The target is phosphoglycolate phosphatase from Pseudomonadota.

Target sequence: MNNSDAPRFADRLPSFLDAIIFDFDGVLAESVDVKTRAFAALYQEAGPDVVGQVIAHHEAHGGVSRFDKIRHYHAAFLGTPLTDDEVTRWADRFGGLVEDAVAQAPEVPGAGALLAFLKDRLPLFIVSGTPEIELLRILQRRNMTSFFAEMRGSPAKKAALTADILVRHQLEAGRVLFIGDATTDFEAACQAGCLFLGRVPAGASSPFPAGVAVVPDLVALPGVLKPCLKP

Starting minibinder sequence: ESRLLRETLRLIEKTLAILNRLDEIVDEDDKEFQRRIMDLKSGAYKAFRITNSDVEEAARIIKEVYKKAKVLQREVYRKYPDRAS

Folding the sequences together gives this model.
Amino acid sequence: MNNSDAPRFADRLPSFLDAIIFDFDGVLAESVDVKTRAFAALYQEAGPDVVGQVIAHHEAHGGVSRFDKIRHYHAAFLGTPLTDDEVTRWADRFGGLVEDAVAQAPEVPGAGALLAFLKDRLPLFIVSGTPEIELLRILQRRNMTSFFAEMRGSPAKKAALTADILVRHQLEAGRVLFIGDATTDFEAACQAGCLFLGRVPAGASSPFPAGVAVVPDLVALPGVLKPCLKP
Amino acid sequence: ESRLLRETLRLIEKTLAILNRLDEIVDEDDKEFQRRIMDLKSGAYKAFRITNSDVEEAARIIKEVYKKAKVLQREVYRKYPDRAS
């Protein structure tokens, strides 16, 4: 049975929330491993030894862009350096594999129920590291577009996107909750002054500093958040 | 229809790309341009939210928003020529 910080986190919430910002991958959809599978598929014709090297590098370098990874894999593991145009074509193929798989990924438990519960009660936003157009296509395919006031992605950084949303929607950061699963989410929330709740799958170690509240999924959140929503 | 949906999504994507770039160019304290960017982003997201339920209305909305975004783009590039590209 996974332990949850949800009850203690409720003590940190303001009298009411003005908005919630969600990361997408690993928060609303079980899509974190999708990129590993997409890289494996992208290089499968090069054979299992190359695929193994690609997976190992990808998992060790979570902050490196797909463009830099593809350039590296071709040069170092295949011996066939790519031109910029070729890197772009490979990145487009990778994006197609990711989009299809993420569109089909199961929801994080409780995500659909939470979004339905929150709909029309306060503005909701997505801030994702996924390229913004790719994110929009995924959300359209998942029929999730009606829940969110804005759905933002890369190349803009999460911290910049968060700050922009707060300013343009005239939101007080201390009344905004950011729900994320990665240190980039926590950093964006801290820079903006938002409240933060981490999602860490049952059995996984938290990547966040000590004292940061986490939950294993979103199942408990309607009950936790209800006292903070306007009647 | 599938063709109308594809064209509508493409135009939404193009419109948001324009508006996101203008948001990077315009100073935070330029209240008139900032308000216009925000209004147009809201329109683009309104169209996007209904593409699965009413693609004809989504198409109507985004065509108008795109036209206004192009007008705004010219005005922003005129005021901030060193940042336009």

All structures and binding outcomes here are predictions from a modeled interface, not measurements.

What does P81G do in a binder loop, where Pro81 makes no lasting contact with the target?

Predicted binding is essentially unchanged, so the starting design remains the reference, the best design so far. Gly81 makes no lasting contact either, which probably explains the tolerance.

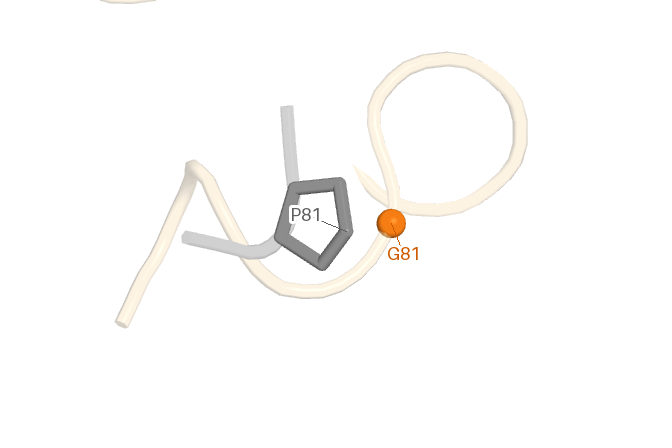
P81G has no target residue near enough to draw; close-ups show the old side chain in gray, the new in orange and target residues in blue. These views use one predicted model apiece and draw its polar contacts as dashes; the text goes by what most predictions agree on, which may be fewer bonds.

In the binder's first helix, Ala17 has no stable partner and Asp23 lies near the target's Asp164. How does A17K + D23M fare?

The predicted effect is strongly positive, and this becomes the reference. Lys17 rests against target Ile133, though near the similarly charged Arg137, while Met23 has no stable partner. Binder Lys41 gains a salt bridge to target Glu132. Added packing and relief of repulsion between the aspartates may both help, but this round cannot separate them.

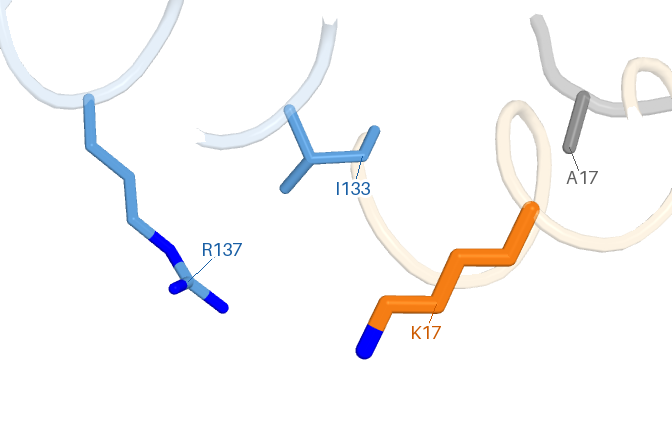
A17K with target Ile133 and Arg137.

Binder Leu9, in the same helix, leans on target Gln140. What happens with L9A?

This variant is predicted to bind much more weakly and is set aside. It cannot be placed reliably on the target, perhaps because alanine is too short to cover Gln140.

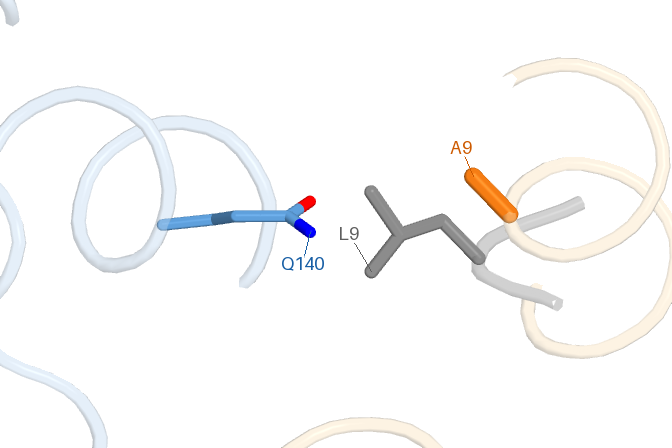
L9A beside target Gln140.

What about R49E in the binder's second helix, where Arg49 touches target Ala149 and hydrogen-bonds to its backbone?

The predicted effect is strongly negative, so Arg49 stays. No dependable bound structure emerges. A likely cause is that glutamate's side chain cannot donate hydrogen bonds to backbone carbonyls as arginine's can.

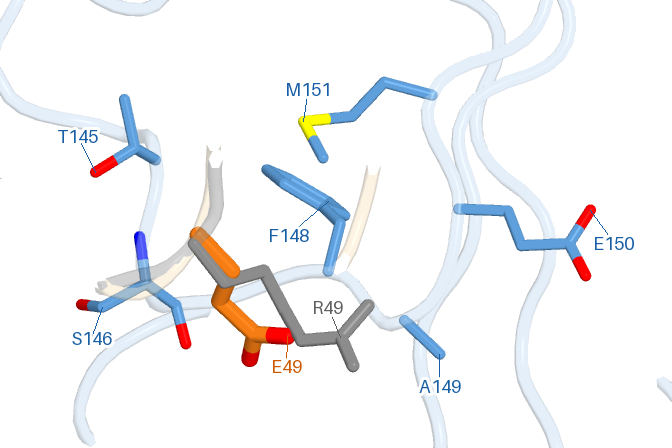
R49E, overlaid on the reference, with target Thr145, Ser146, Phe148 and Ala149.

Binder Glu13 lies against target Ile133 and Arg137, forming a salt bridge with the latter. What follows from E13S in this first-helix position?

Predicted binding is far weaker, and the reference holds. The variant's placement is uncertain, but a short, neutral serine would presumably give up both the charge pairing and some packing.

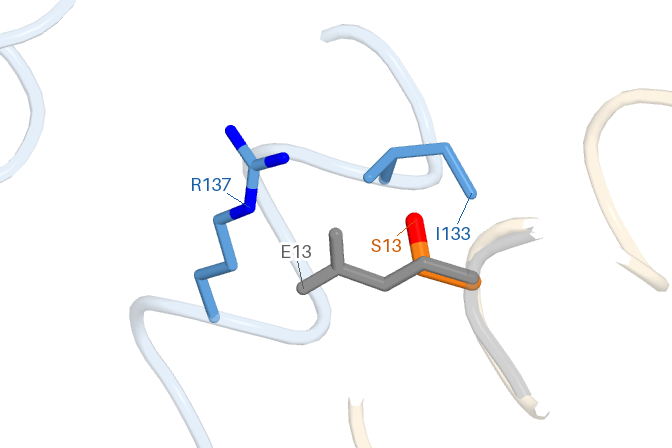
E13S, overlaid on the reference, with target Ile133 and Arg137.

Ser42, in the binder's second helix, only grazes target Glu150 and Arg168. How does S42Y compare?

The predicted effect is sharply negative, and serine is kept. With no trustworthy arrangement to inspect, one possible explanation is that the tyrosine ring crowds this edge of the interface.

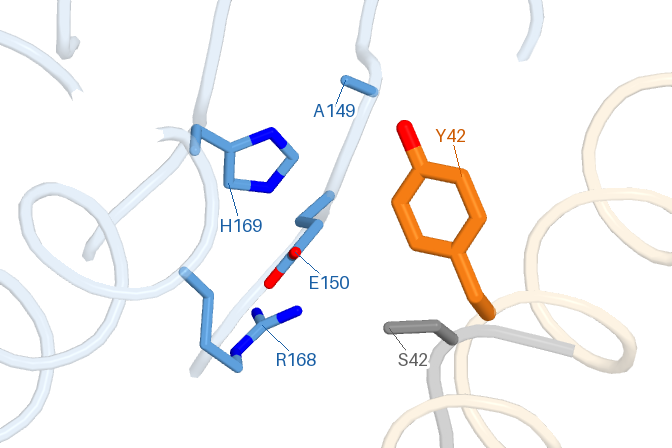
S42Y among target Ala149, Glu150, Arg168 and His169.

Binder Lys17 touches target Ile133 and sits near the positive Arg137. What does K17L change?

The predicted effect is about neutral, so the reference keeps lysine. Leu17 still touches Ile133 and removes the pairing of like charges. That repulsion seems to cost little, and either side chain can apparently supply the nonpolar contact.

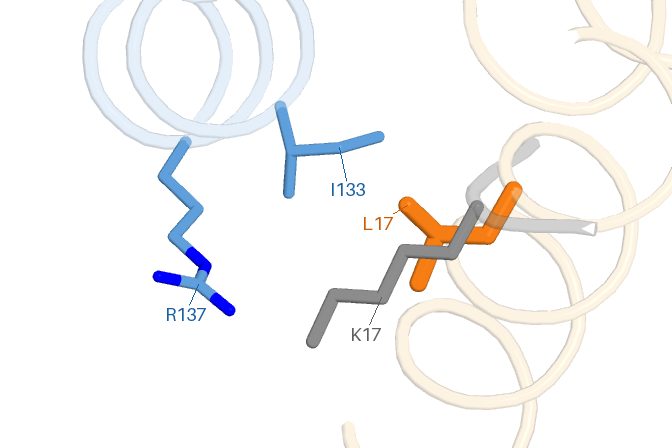
K17L next to target Ile133 and Arg137.

What if E13W replaces binder Glu13, with its packing on target Ile133 and its salt bridge to Arg137?

The design is predicted to bind far more weakly and is dropped. No convincing complex results. Since both a small and a large neutral residue fare badly here, the negative charge probably matters more than size.

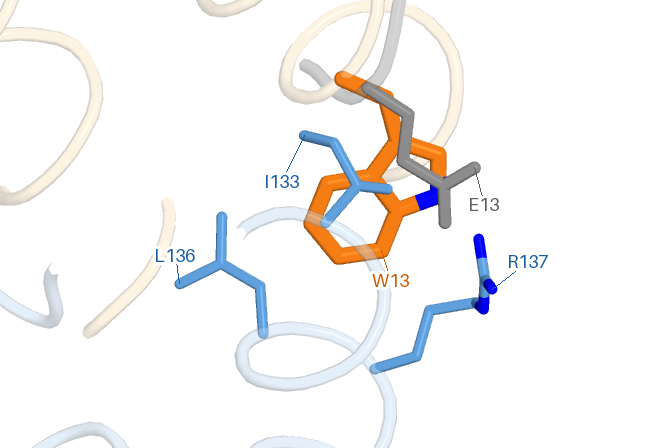
E13W with target Ile133, Leu136 and Arg137.

In the reference, Asn20 of the binder's first helix just brushes target Glu132. What is the effect of N20H?

The predicted effect is negative, and Asn20 remains. His20 both hydrogen-bonds to Glu132 and packs against it, so the contacts do not explain the decline.

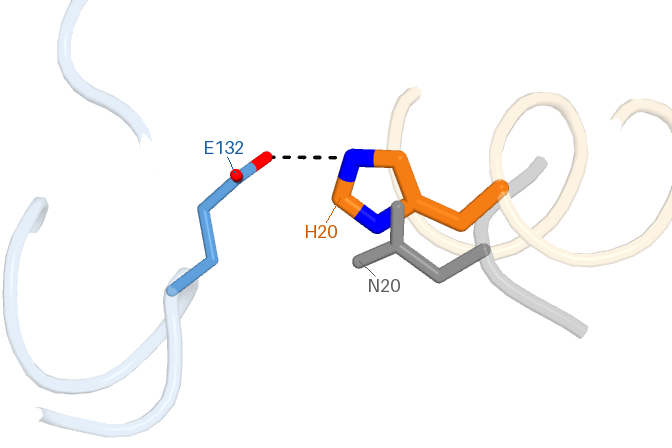
N20H beside target Glu132.

Tyr45, in the binder's second helix, lies across target Glu150, Met151 and Arg152, hydrogen-bonding to Glu132 and the Met151 backbone. Binder Arg49 bonds to the backbone of target Ala149. How does Y45M + R49S perform?

Much weaker binding is predicted, and neither mutation is kept. The new contacts cannot be assigned with confidence. Losing the ring and the backbone hydrogen bonds could account for this, though each mutation's share is unknown.

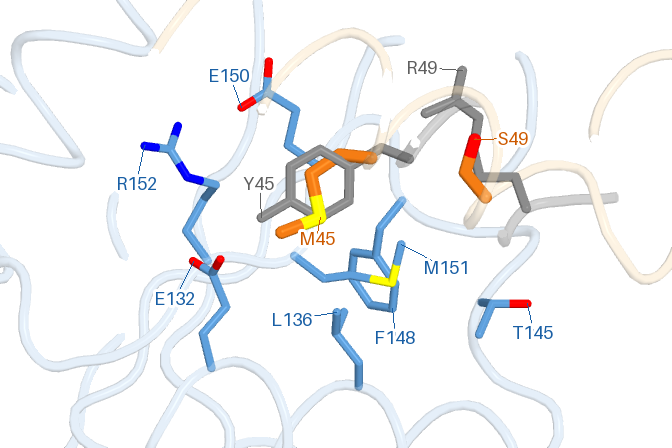
Y45M + R49S with target residues including Glu132, Glu150, Met151 and Arg152.

Leu16, in the binder's first helix, contacts target Ile133. Where does L16V lead?

This variant is predicted to bind much more tightly and becomes the reference. Val16 touches both Ile133 and Leu136 of the target. Binder Phe48 gains a backbone hydrogen bond to target Thr145, and binder Arg49 reaches target Ser146 and the Phe148 backbone. Meanwhile, binder Glu13 stops packing on target Arg137, and binder Tyr45 loses its bond to target Glu132. The shorter side chain may let the helices settle more snugly on this hydrophobic patch.

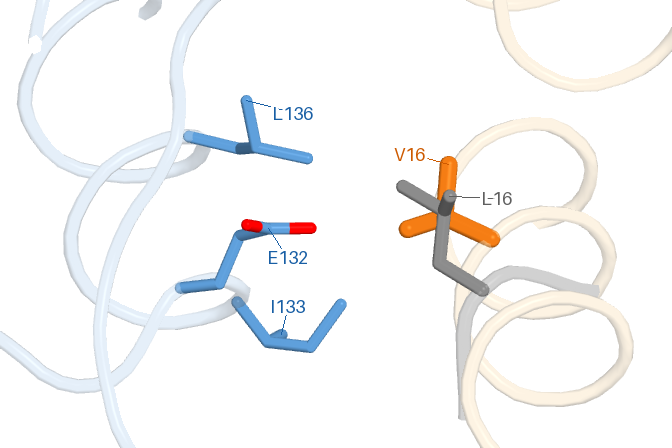
L16V with target Glu132, Ile133 and Leu136.

Binder Phe48 nestles among target Leu136, Gln140, Thr145 and Met151. Its neighbor Arg49 touches target Thr145 and Ser146 and bonds to the backbone of Phe148 and Ala149. What comes of F48L + R49D?

The predicted effect is strongly negative, leaving the reference in place. Leu48 no longer reaches Met151. Asp49 hydrogen-bonds to Thr145 and the Ser146 backbone, but not to Phe148 or Ala149. Shorter reach at either position could be responsible, despite contacts gained elsewhere.

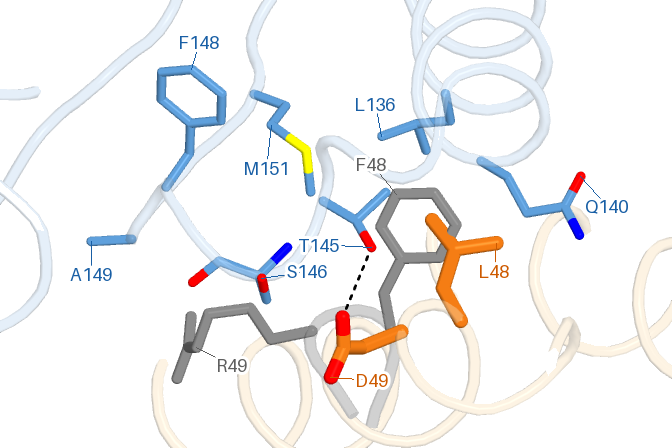
F48L + R49D with target residues including Thr145, Ser146, Phe148, Ala149 and Met151.

Thr51, in the binder's second helix, hydrogen-bonds to target Gln140. What does T51V bring?

Tighter binding is predicted, and the mutation joins the reference. Val51 only skims Gln140, but binder Phe48 now reaches target Leu139. The backbone of binder Arg49 bonds to target Thr145, and binder Asn52 bonds to the Gln140 backbone. Giving up a polar contact may allow the neighbors to fit better.

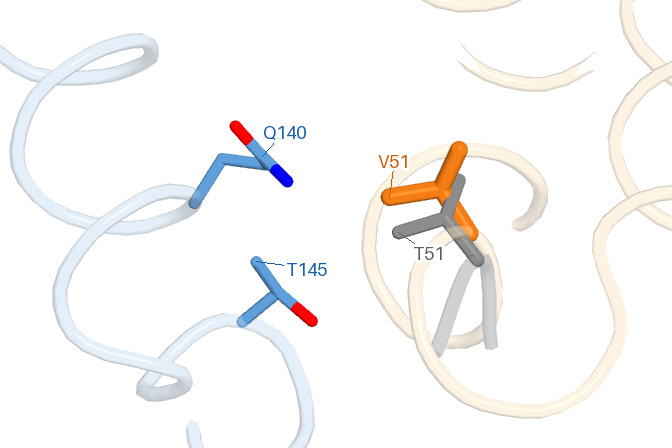
T51V near target Gln140 and Thr145.

Binder Ser42 lightly touches target Arg168, while binder Arg49 engages the target loop at Thr145, Ser146, Phe148 and Ala149. How does S42A + R49F turn out?

The pair is predicted to bind far more weakly and is discarded. It has no reliable position on the target. Phenylalanine cannot make arginine's side-chain hydrogen bonds, which fits the earlier rounds at position 49, although S42A may contribute.

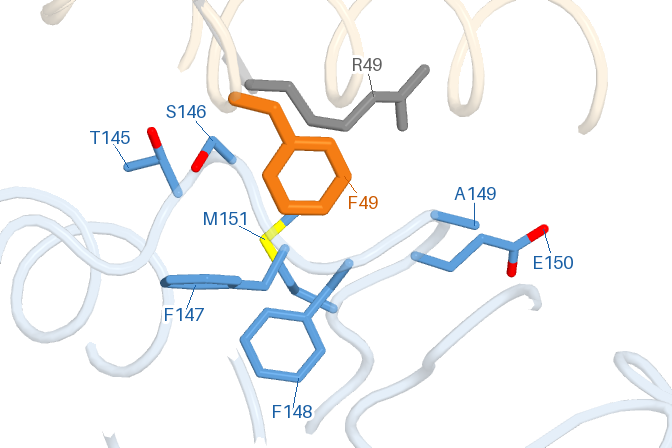
R49F, overlaid on the reference, with target Thr145 through Met151.

Tyr77, in the binder's third helix, has no persistent target contact. What does Y77F do?

Predicted binding stays about level, and the reference is unchanged. Phe77 also lacks a persistent contact, so the hydroxyl appears unimportant to the interface.

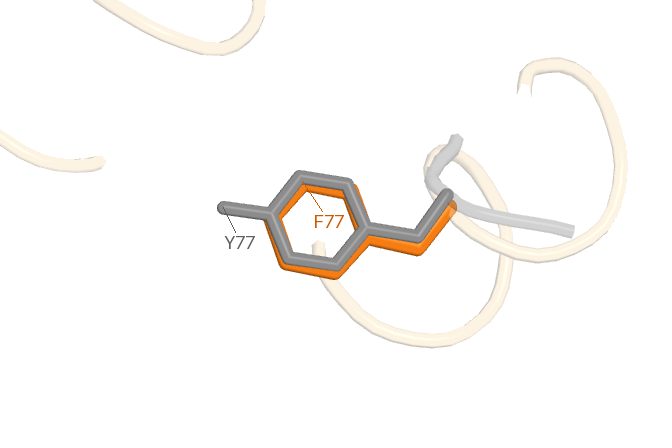
Y77F, with no target residue close enough to show.

Binder Tyr45 covers target Glu150 and Met151 and bonds to the latter's backbone. Binder Phe48 contacts target Leu136, Leu139, Gln140, Thr145 and Met151. What results from Y45H + F48W?

The predicted effect is heavily negative, so both original residues stay. The bound arrangement is uncertain. Reshaping both rings may disturb the packing around Met151, but this round alone cannot apportion the loss.

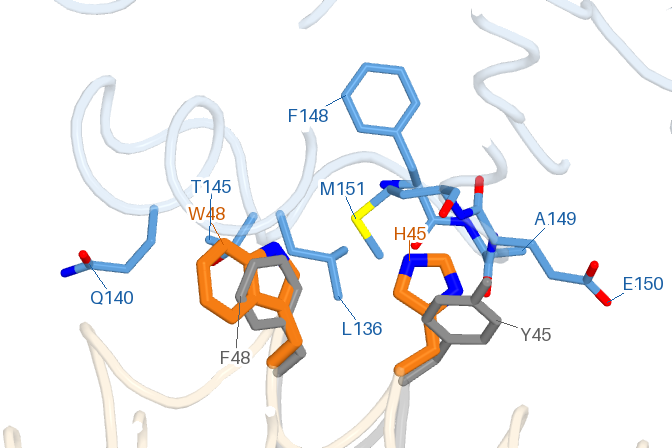
Y45H + F48W, overlaid on the reference, with target Leu136, Gln140, Thr145, Glu150 and Met151.

And what does F48W do alone, at the binder position that packs among target Leu136, Leu139, Gln140, Thr145 and Met151?

It is predicted to bind more weakly than the reference and is not adopted. Trp48 hydrogen-bonds to the Leu136 backbone and touches target Phe148 but loses Gln140, while binder Arg49 stops packing against target Thr145 and Ser146. The larger ring may displace its neighbor. The loss is smaller than in the previous round, suggesting that Y45H adds harm there.

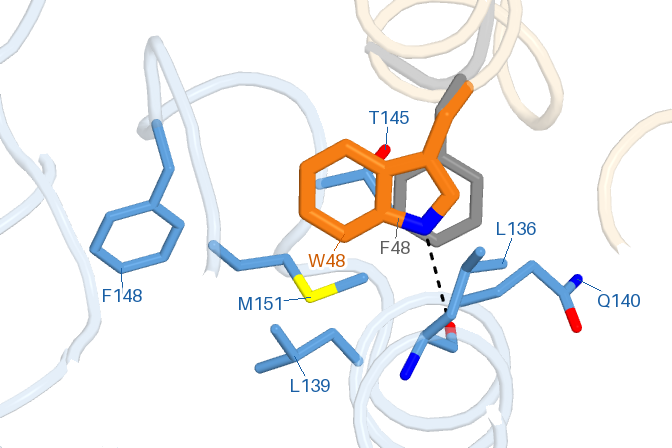
F48W among target Leu136, Leu139, Gln140, Thr145, Phe148 and Met151.

The best design overall carries L16V + A17K + D23M + T51V and is predicted to bind much more tightly than the start, with a confidently modeled interface.

Its sequence: ESRLLRETLRLIEKTVKILNRLMEIVDEDDKEFQRRIMDLKSGAYKAFRIVNSDVEEAARIIKEVYKKAKVLQREVYRKYPDRAS

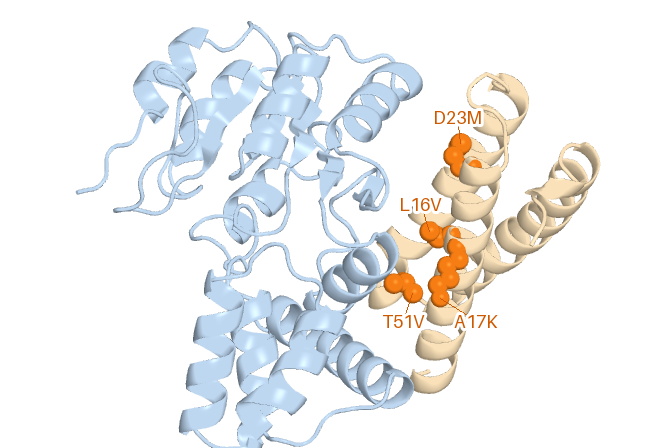
The final complex, with the target in pale blue, the binder in pale orange and side chains that differ from the start as orange spheres.

Against this target, the predictions favor a second helix with Phe48 on the hydrophobic patch of target Leu136, Leu139 and Met151. Around it, binder Tyr45, Arg49 and Asn52 hydrogen-bond to exposed target backbone, and valine is preferred to threonine at 51. On the first helix, they favor leucine at 9 against target Gln140, glutamate at 13 opposite Arg137, and a compact valine at 16 against Ile133 and Leu136. Lysine or leucine serves at 17, alongside a neutral methionine at 23.

The predictions argue against trimming binder Leu9, removing the charge at 13, replacing Arg49 or altering the aromatic pair at 45 and 48. They also disfavor histidine at 20 and tyrosine at 42, while the mutations away from the interface, at 77 and 81, make little difference.